# Mutating a nanobody against an ASCH domain-containing protein

The target was an ASCH domain-containing protein, and the binder a 123-residue nanobody. The site combined an acidic helical face, strands bearing hydrophobic side chains and lysines, and adjoining loops. All structures and binding changes described here were computed predictions, not experimental observations.

Target sequence: MDKLFKMHTFNIDKKWLDLIKSGEKKSEIRRYYLPLEGKKVGLMNNDTDKIELIITIGIILDLKELEPEDLELIFEEAKIDEEFKKYYPCNYLYTIKKVETVH

Starting nanobody: QVQLQESGGGLVQAGGSLRLSCAASERDDNIKGMGWFRQAPGREREFLAQIGWSGRFTYYAESVKDRTTISRDNAKNTVYLEMNNLNADDTGIYFCAASTFFLLALRGKLDYWGQGTQVTVSS

Here is the predicted structure of the unmutated complex.
Amino acid sequence: MDKLFKMHTFNIDKKWLDLIKSGEKKSEIRRYYLPLEGKKVGLMNNDTDKIELIITIGIILDLKELEPEDLELIFEEAKIDEEFKKYYPCNYLYTIKKVETVH
Amino acid sequence: QVQLQESGGGLVQAGGSLRLSCAASERDDNIKGMGWFRQAPGREREFLAQIGWSGRFTYYAESVKDRTTISRDNAKNTVYLEMNNLNADDTGIYFCAASTFFLLALRGKLDYWGQGTQVTVSS
Repeated sequence: MDKLFKMHTFNIDKKWLDLIKSGEKKSEIRRYYLPLEGKKVGLMNNDTDKIELIITIGIILDLKELEPEDLELIFEEAKIDEEFKKYYPCNYLYTIKKVETVH
Repeated sequence: QVQLQESGGGLVQAGGSLRLSCAASERDDNIKGMGWFRQAPGREREFLAQIGWSGRFTYYAESVKDRTTISRDNAKNTVYLEMNNLNADDTGIYFCAASTFFLLALRGKLDYWGQGTQVTVSS
């Protein structure tokens, strides 16, 4: 049992949640940096307001200074599409080290 | 098929430096990232550093970032690792690795590994 009972939560659409659950999506892109390296994060389904997965964050990478060709590879690996990139600031990559299903 | 060969290992005094090379046997355009791992006896392999295709992107494990440099020479298909201020905890086998994925830290299994080169830090 973790000594900290509070856990950070990311809200996420079902589409992305399912890709993380399947293992196809191994990283998450967010606007803000939070110091979550090695920490557990709950993924809350936007439609149900329930945490469905607990992930362990690996590394967090600042994307703002990357060359365009490197950034494009990161976007492909994060499974984000052109619409996501168009509407959301893609500033930080959070790698997913472990995925646990909440039962 | 790409083969990776490390060199530059050996016996090093505490407080000294290591300078490792990793030569790739041929160019493979599908390789998107290269980097270095190490393994101490009885421990799991740990990530140290990676360098991206452009050569400008580098990423370092937090535990070594202040004393470690990764670089590459595209003309020689070679990646280099330099680490300073060595101590006994740096003893282990150092492996070069390559992946068709840009971020080596995302992979539990990488596509290519070298045979490893032993680094031993003596007091």

Residues are numbered sequentially along each chain rather than by an antibody scheme. Mutations always refer to the nanobody, and each candidate was built on and compared with the baseline, the best design up to that point.

## 1. Phe57Met + Leu106Val

Phe57, in CDR2, rested against target Leu61 and Leu66, while Leu106, in CDR3, met target Thr95. Replacing both was predicted to diminish binding, and the candidate could not be placed reliably. Flexible methionine and shorter valine may have filled these surfaces less well.

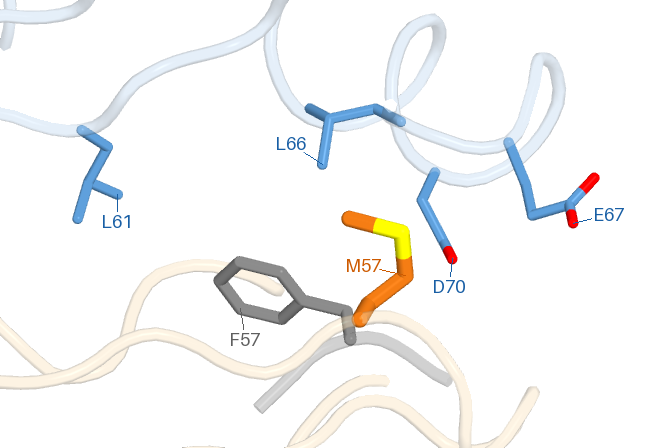
Phe57Met beside target Leu61, Leu66, Glu67 and Asp70, with the old side chain gray, the new one orange and target residues blue. Each close-up shows one of several predicted models, with close polar atoms joined by dashes; the text counts only contacts that most of the models share.

## 2. Phe57Val + Phe102Asp + Leu106Gln

The same two positions changed along with CDR3's Phe102, which lay against target Asp70, Leu73 and Ile74 and hydrogen-bonded through its backbone to Glu77. A predicted loss followed, with no dependable binding geometry. Aspartate plausibly suited this spot poorly, bringing negative charge to an acidic helix while removing hydrophobic surface.

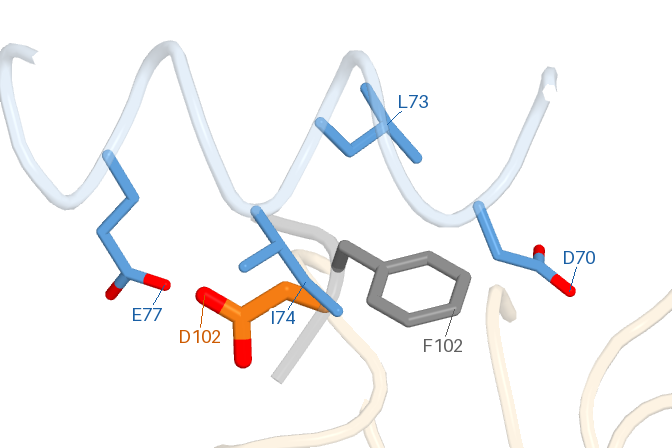
Phe102Asp with target Asp70, Leu73, Ile74 and Glu77.

## 3. Gly52Asn + Trp53Arg

In CDR2, Gly52 had no stable partner and Trp53 only grazed target Asp70. The pair was predicted to boost binding and became the baseline. Asn52 hydrogen-bonded to Asp70, while the nanobody's Ser54 lost its bond to that residue. Arg53 made no lasting contact, although its charge may have complemented the acidic surface.

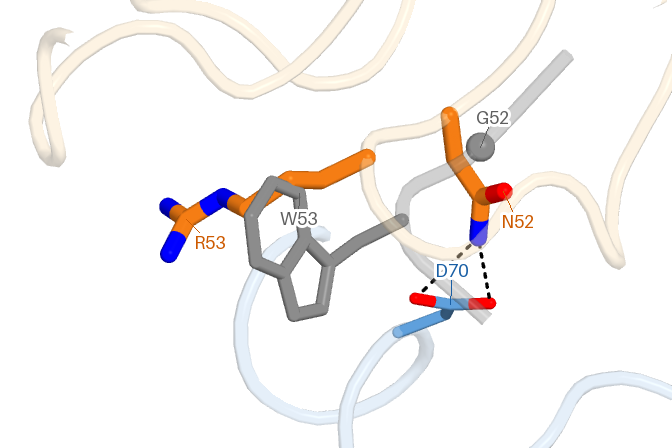
Gly52Asn and Trp53Arg near target Asp70.

## 4. Tyr59Trp + Thr100Ser

CDR2's Tyr59 leaned on target Ile59, and CDR3's Thr100 brushed target Glu77. This candidate suffered a large predicted loss and had no trustworthy pose. Tryptophan may have been too bulky against the strand, though the serine could also have altered CDR3.

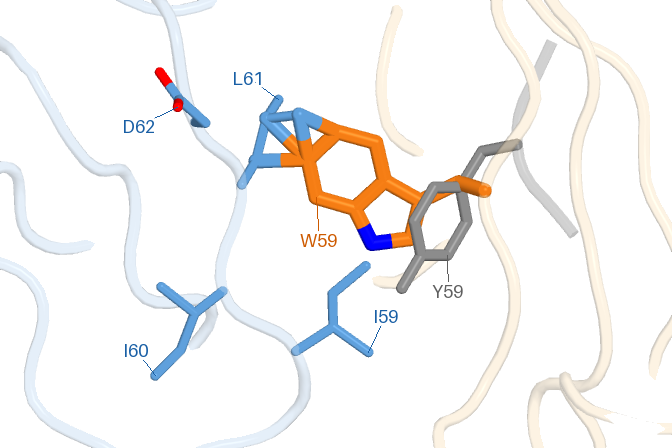
Tyr59Trp with target Ile59, Ile60, Leu61 and Asp62.

## 5. Phe101Gln + Phe102Tyr + Leu103Met

In CDR3, Phe101 contacted target Glu77, Phe102 covered target Leu66, Asp70, Leu73 and Ile74, and Leu103 met target Leu61. The mutations were predicted to diminish binding.

Gln101 still touched Glu77, and Tyr102 hydrogen-bonded to Asp70 but left Leu66. Met103 additionally reached target Ile59 and Leu93, and the nanobody's Phe47 also met Ile59. These additions perhaps failed to offset the lost ring at 101 and the cost of burying a hydroxyl at 102.

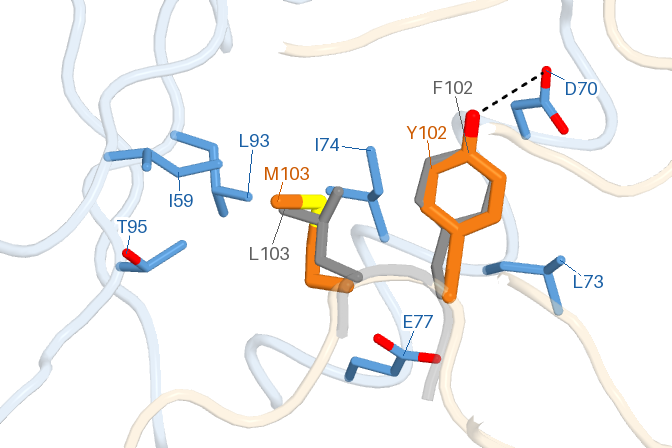
Phe102Tyr and Leu103Met with target Ile59, Asp70, Leu73, Ile74, Glu77, Leu93 and Thr95.

## 6. Asp29Ser + Lys32Arg + Asn52Ser

In CDR1, Asp29 had no regular partner and Lys32 lay against target Leu73; Asn52 bonded to target Asp70. The predicted loss was large, and the complex was left unresolved. Giving up the asparagine's bond may have contributed, but the cause could not be isolated.

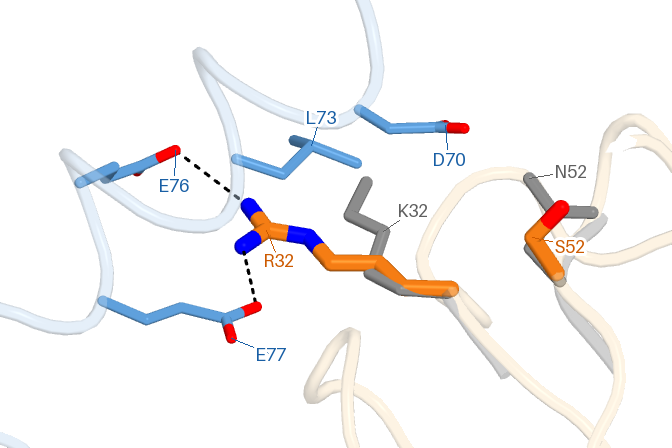
Lys32Arg and Asn52Ser with target Asp70, Leu73, Glu76 and Glu77.

## 7. Tyr59Ile + Phe101Asp + Leu103Met

Tyr59, Phe101 and Leu103 contacted target Ile59, Glu77 and Leu61, respectively. Changing all three was predicted to diminish binding sharply, and no reliable arrangement emerged. Two aromatic rings had gone, and Asp101 would probably have been repelled by Glu77.

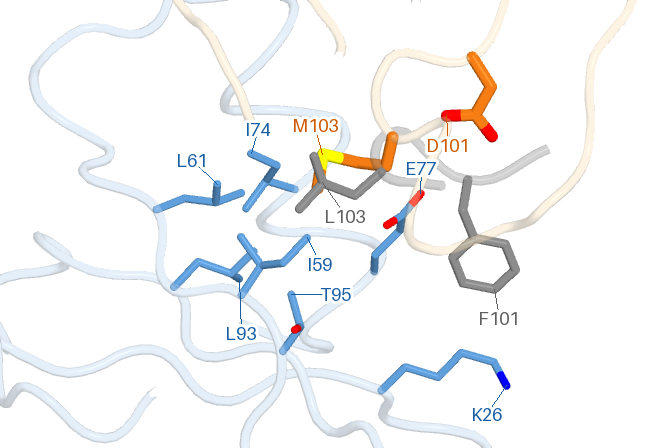
Phe101Asp and Leu103Met with target Lys26, Ile59, Leu61, Glu77 and Thr95.

## 8. Asn52Ser + Phe101Trp

Asn52 supplied a hydrogen bond to target Asp70, and Phe101 sat against target Glu77. The result was a predicted loss. Ser52 only skimmed Asp70, while Trp101 found no new partner. The missing bond apparently went uncompensated on this baseline, even though the nanobody's Arg107 no longer lay close to the like-charged target Lys26.

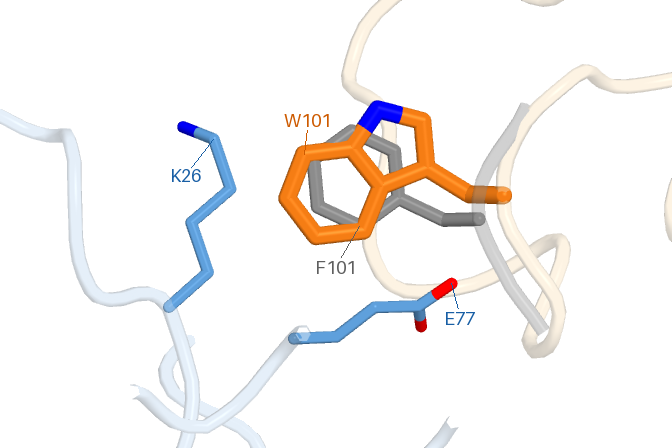
Phe101Trp with target Lys26 and Glu77.

## 9. Phe101Tyr + Phe102Lys

Both phenylalanines faced the target helix, Phe101 at Glu77 and Phe102 around Leu73 and Ile74. Their replacement brought a large predicted loss and an uncertain pose. Although lysine complements nearby acids, it probably could not reproduce a ring's fit against the hydrophobic side chains.

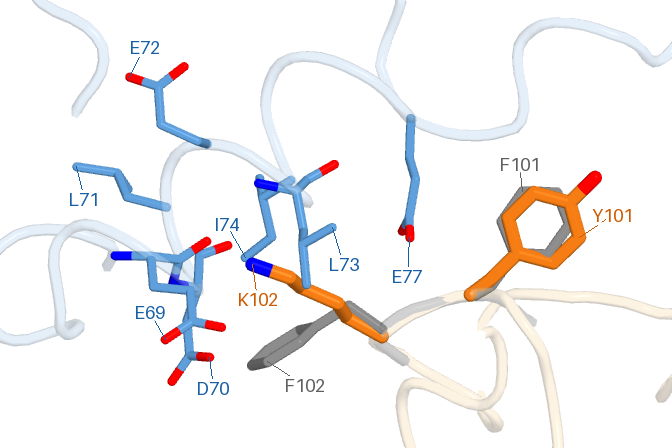
Phe101Tyr and Phe102Lys, overlaid on the baseline pose, with target Asp70, Leu73, Ile74 and Glu77.

## 10. Lys32Arg + Arg56His + Leu106Glu

Lys32 touched target Leu73, CDR2's Arg56 now only grazed target Glu67, and Leu106 rested on target Ile59. Together the mutations yielded a predicted gain and were carried forward.

Arg32 kept Leu73 and formed salt bridges with target Glu76 and Glu77. His56 settled against Glu67 with a hydrogen bond, Glu106 met target Gly58, and the nanobody's Arg107 moved away from target Lys26. Better charge pairing was a likely reason, although Lys32Arg had also been part of the predicted loss in candidate 6.

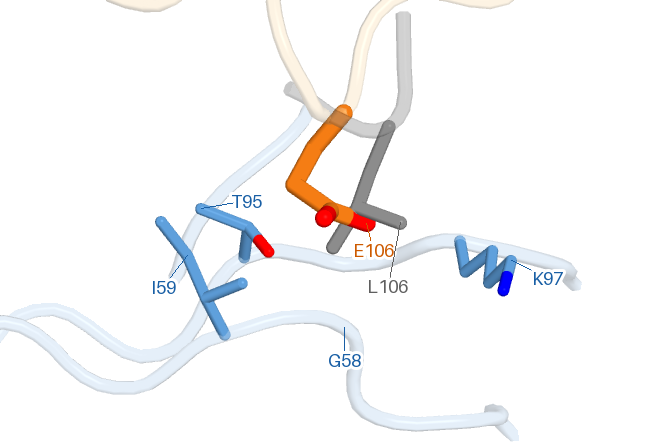
Leu106Glu with target Gly58, Ile59, Thr95 and Lys97.

## 11. Phe57Tyr + Phe101Pro

Phe57 covered target Leu61 and Leu66, and Phe101 adjoined target Glu77. Binding was predicted to diminish greatly, with no credible placement. Proline could have distorted CDR3, and tyrosine's hydroxyl may have been unwelcome beside the leucines.

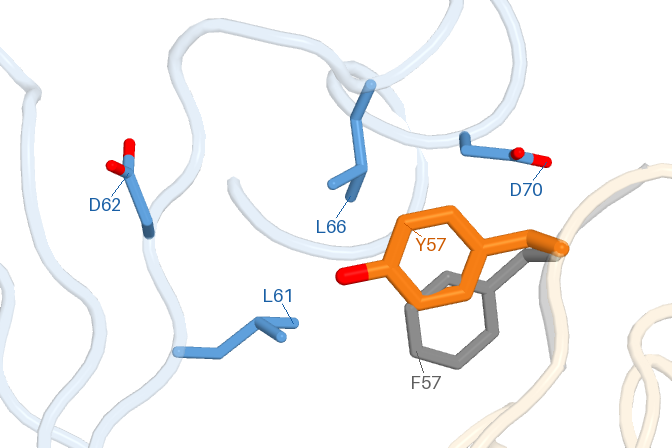
Phe57Tyr, overlaid on the baseline pose, with target Leu61, Asp62, Leu66 and Asp70.

## 12. Asn52Ser + Phe101Trp + Leu103Ile

Asn52 bonded to target Asp70, Phe101 met target Glu77, and Leu103 had only glancing contact with target Ile59, Leu93 and Thr95. This combination was predicted to boost binding and became the baseline.

Ile103 nestled against target Ile59, Leu61 and Thr95, and Trp101 spanned target Lys26 and Glu77. Ser52 scarcely reached Asp70, but Ser54 regained that hydrogen bond, while His56 lost its bond to target Glu67. Closer packing probably helped. Candidate 8 had shared two of these mutations, but its different baseline prevented crediting isoleucine alone.

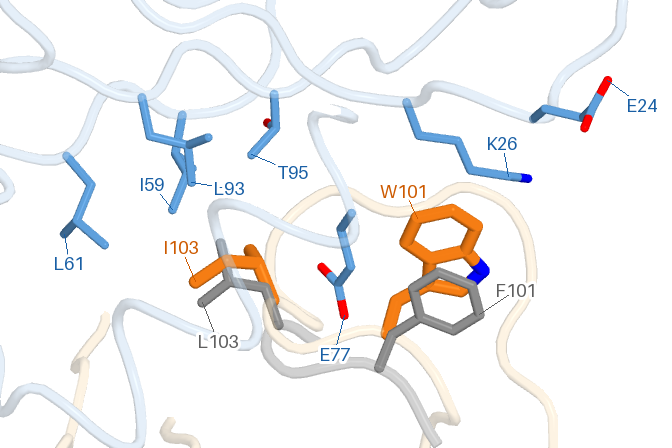
Phe101Trp and Leu103Ile with target Lys26, Ile59, Leu61, Glu77 and Thr95.

## 13. Arg32Gln + His56Leu + Tyr59Trp

Arg32 paired with target Glu76 and Glu77, His56 touched target Glu67, and Tyr59 lay across target Ile59 and Leu61. A large predicted loss ensued, without a settled pose. Neutral glutamine could not preserve the salt bridges, and tryptophan may again have crowded the strand.

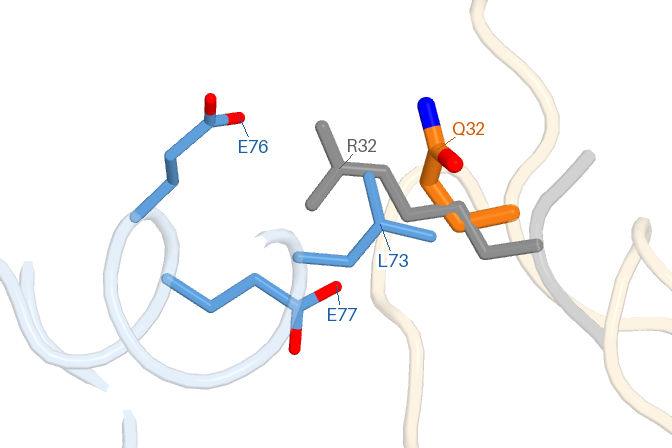
Arg32Gln with target Leu73, Glu76 and Glu77.

## 14. His56Lys + Phe57Ile

His56 adjoined target Glu67, while Phe57 covered target Leu61 and Leu66. The candidate was predicted to diminish binding severely and could not be positioned with confidence. Since lysine should tolerate an acidic neighbor, losing the flat ring at 57 seemed the likelier cause.

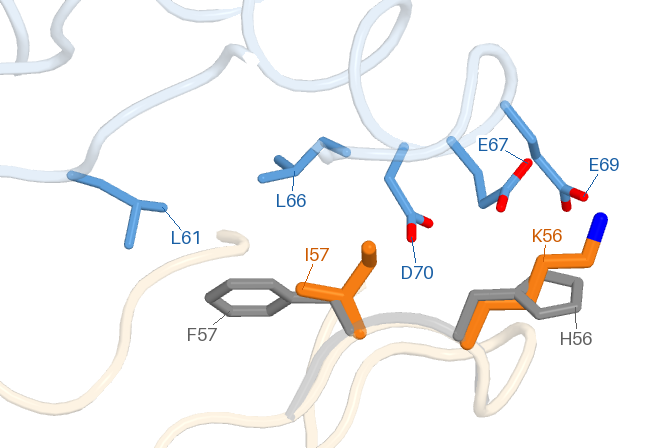
His56Lys and Phe57Ile, overlaid on the baseline pose, with target Leu61, Leu66, Glu67 and Asp70.

## 15. Ala105Thr + Gly108Glu

In CDR3, Ala105 brushed target Ile59 and Gly108 had no steady partner. Predicted binding was essentially unchanged, so the baseline stood. Thr105 stayed peripheral and Glu108 unengaged. Elsewhere, Ser52 gained a hydrogen bond to target Asp70 and Glu106 left target Gly58, shifts that may have offset each other.

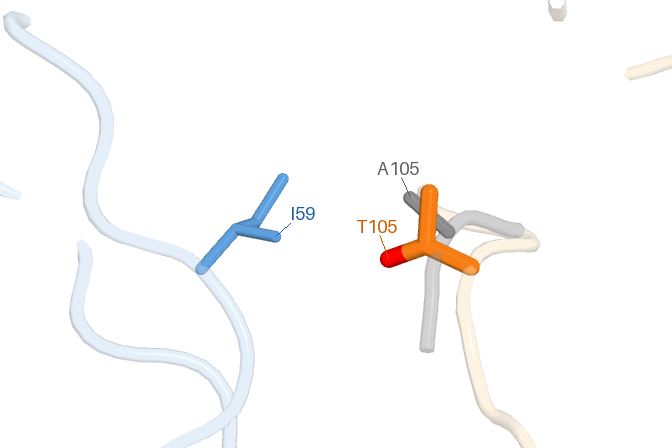
Ala105Thr beside target Ile59.

## 16. Ser54Asn + Phe57Tyr + Phe102Tyr

Ser54 touched target Glu69 and bonded to Asp70, while the two phenylalanines covered the hydrophobic patch around target Leu66. The outcome was a large predicted loss with no well-defined complex. The added hydroxyls may have been costly to bury, and asparagine may have disturbed the serine's bond.

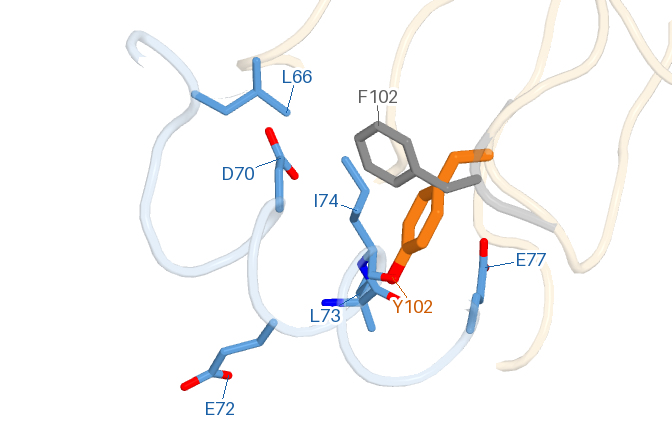
Phe102Tyr, overlaid on the baseline pose, with target Leu66, Asp70, Leu73, Ile74 and Glu77.

## 17. Tyr59Ile + Phe102Leu + Ala105Gly

Tyr59 met target Ile59 and Leu61, Phe102 reached from target Leu66 to the helix, and Ala105 skimmed target Ile59. These mutations were predicted to diminish binding substantially.

The nanobody's new Ile59 lost target Leu61, Leu102 lost target Leu66, and Gly105 made no lasting contact. Ile103 also withdrew from target Ile59. Smaller side chains apparently loosened the packing, despite new hydrogen bonds from Ser52 and Arg107.

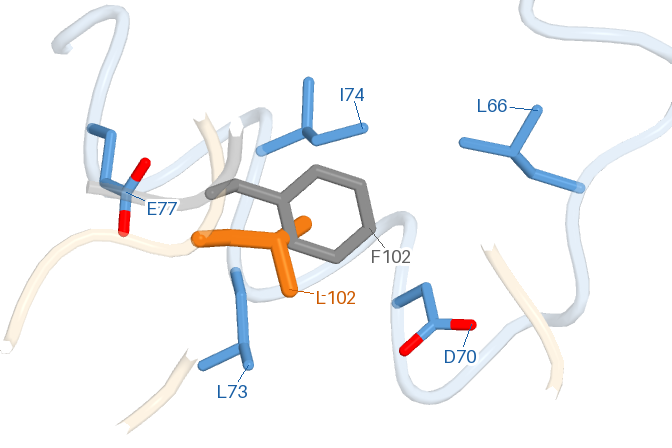
Phe102Leu with target Leu66, Asp70, Leu73, Ile74 and Glu77.

## 18. Asn30Ser + Gly108Glu

Neither CDR1's Asn30 nor Gly108 had a consistent target partner. The pair produced a predicted gain and was retained. Ser30 stayed unengaged, Glu108 lightly touched target Lys97 and Lys98, and Arg107 gained a hydrogen bond to the backbone of target Ile96. Charge attraction may have helped, but Gly108Glu had brought no predicted gain in candidate 15, so the contacts offered only a partial explanation.

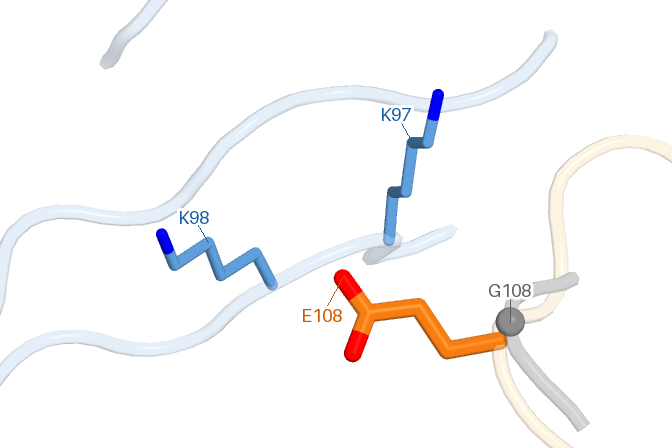
Gly108Glu with target Lys97 and Lys98.

## 19. Phe57Arg + Trp101Tyr + Ile103Thr

Phe57 contacted target Leu61 and Leu66, Trp101 target Lys26 and Glu77, and Ile103 target Ile59 and Thr95. The predicted loss was large, the pose was indeterminate, and the baseline was kept. Charged arginine and polar threonine probably matched the hydrophobic patch poorly.

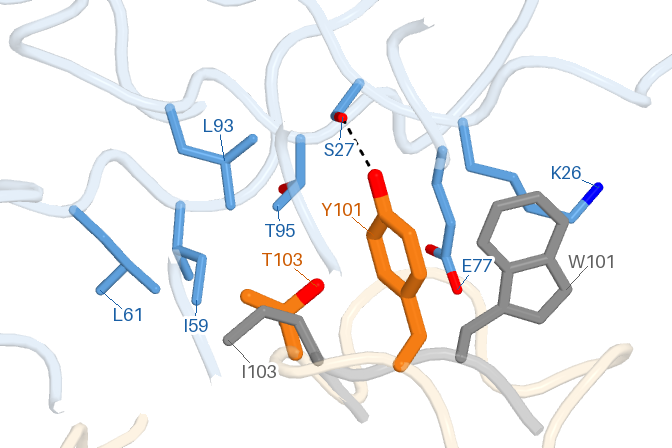
Trp101Tyr and Ile103Thr with target Lys26, Ile59, Leu61, Glu77 and Thr95.

## The final design and the target's preferences

Candidate 18 was the best overall, with a confidently modelled interface and a large predicted gain over the start. It carried Asn30Ser + Lys32Arg + Gly52Ser + Trp53Arg + Arg56His + Phe101Trp + Leu103Ile + Leu106Glu + Gly108Glu.

Final nanobody: QVQLQESGGGLVQAGGSLRLSCAASERDDSIRGMGWFRQAPGREREFLAQISRSGHFTYYAESVKDRTTISRDNAKNTVYLEMNNLNADDTGIYFCAASTWFILAEREKLDYWGQGTQVTVSS

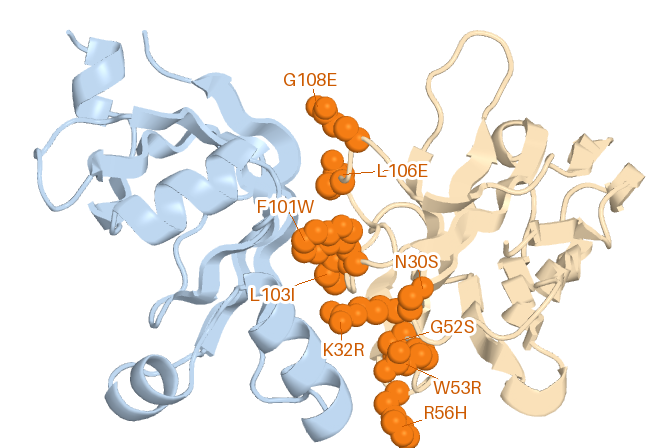
The final complex, with the target pale blue, the nanobody pale orange and side chains differing from the start as orange spheres.

Because mutations always came in groups, individual preferences remained inferences. The predictions favored a hydrophobic center: Phe57 against target Leu61 and Leu66, Tyr59 and Ile103 against target Ile59, and Phe102 against target Leu66, Leu73 and Ile74, its backbone bonded to Glu77. A large aromatic, Trp101, suited the space between target Lys26 and Glu77.

Around this center they favored complementary polar groups. Arg32 paired with target Glu76 and Glu77, Ser54 bonded to target Asp70, and His56 lay against target Glu67. On the basic side, Glu106 formed a salt bridge with target Lys97, and Arg107 bonded to the backbone of target Lys26 and Ile96.

The predictions argued against aspartate facing the acidic helix, proline at 101, and above all replacing Phe57, Tyr59 or Phe102: every candidate that did so, even with another aromatic, was predicted to diminish binding.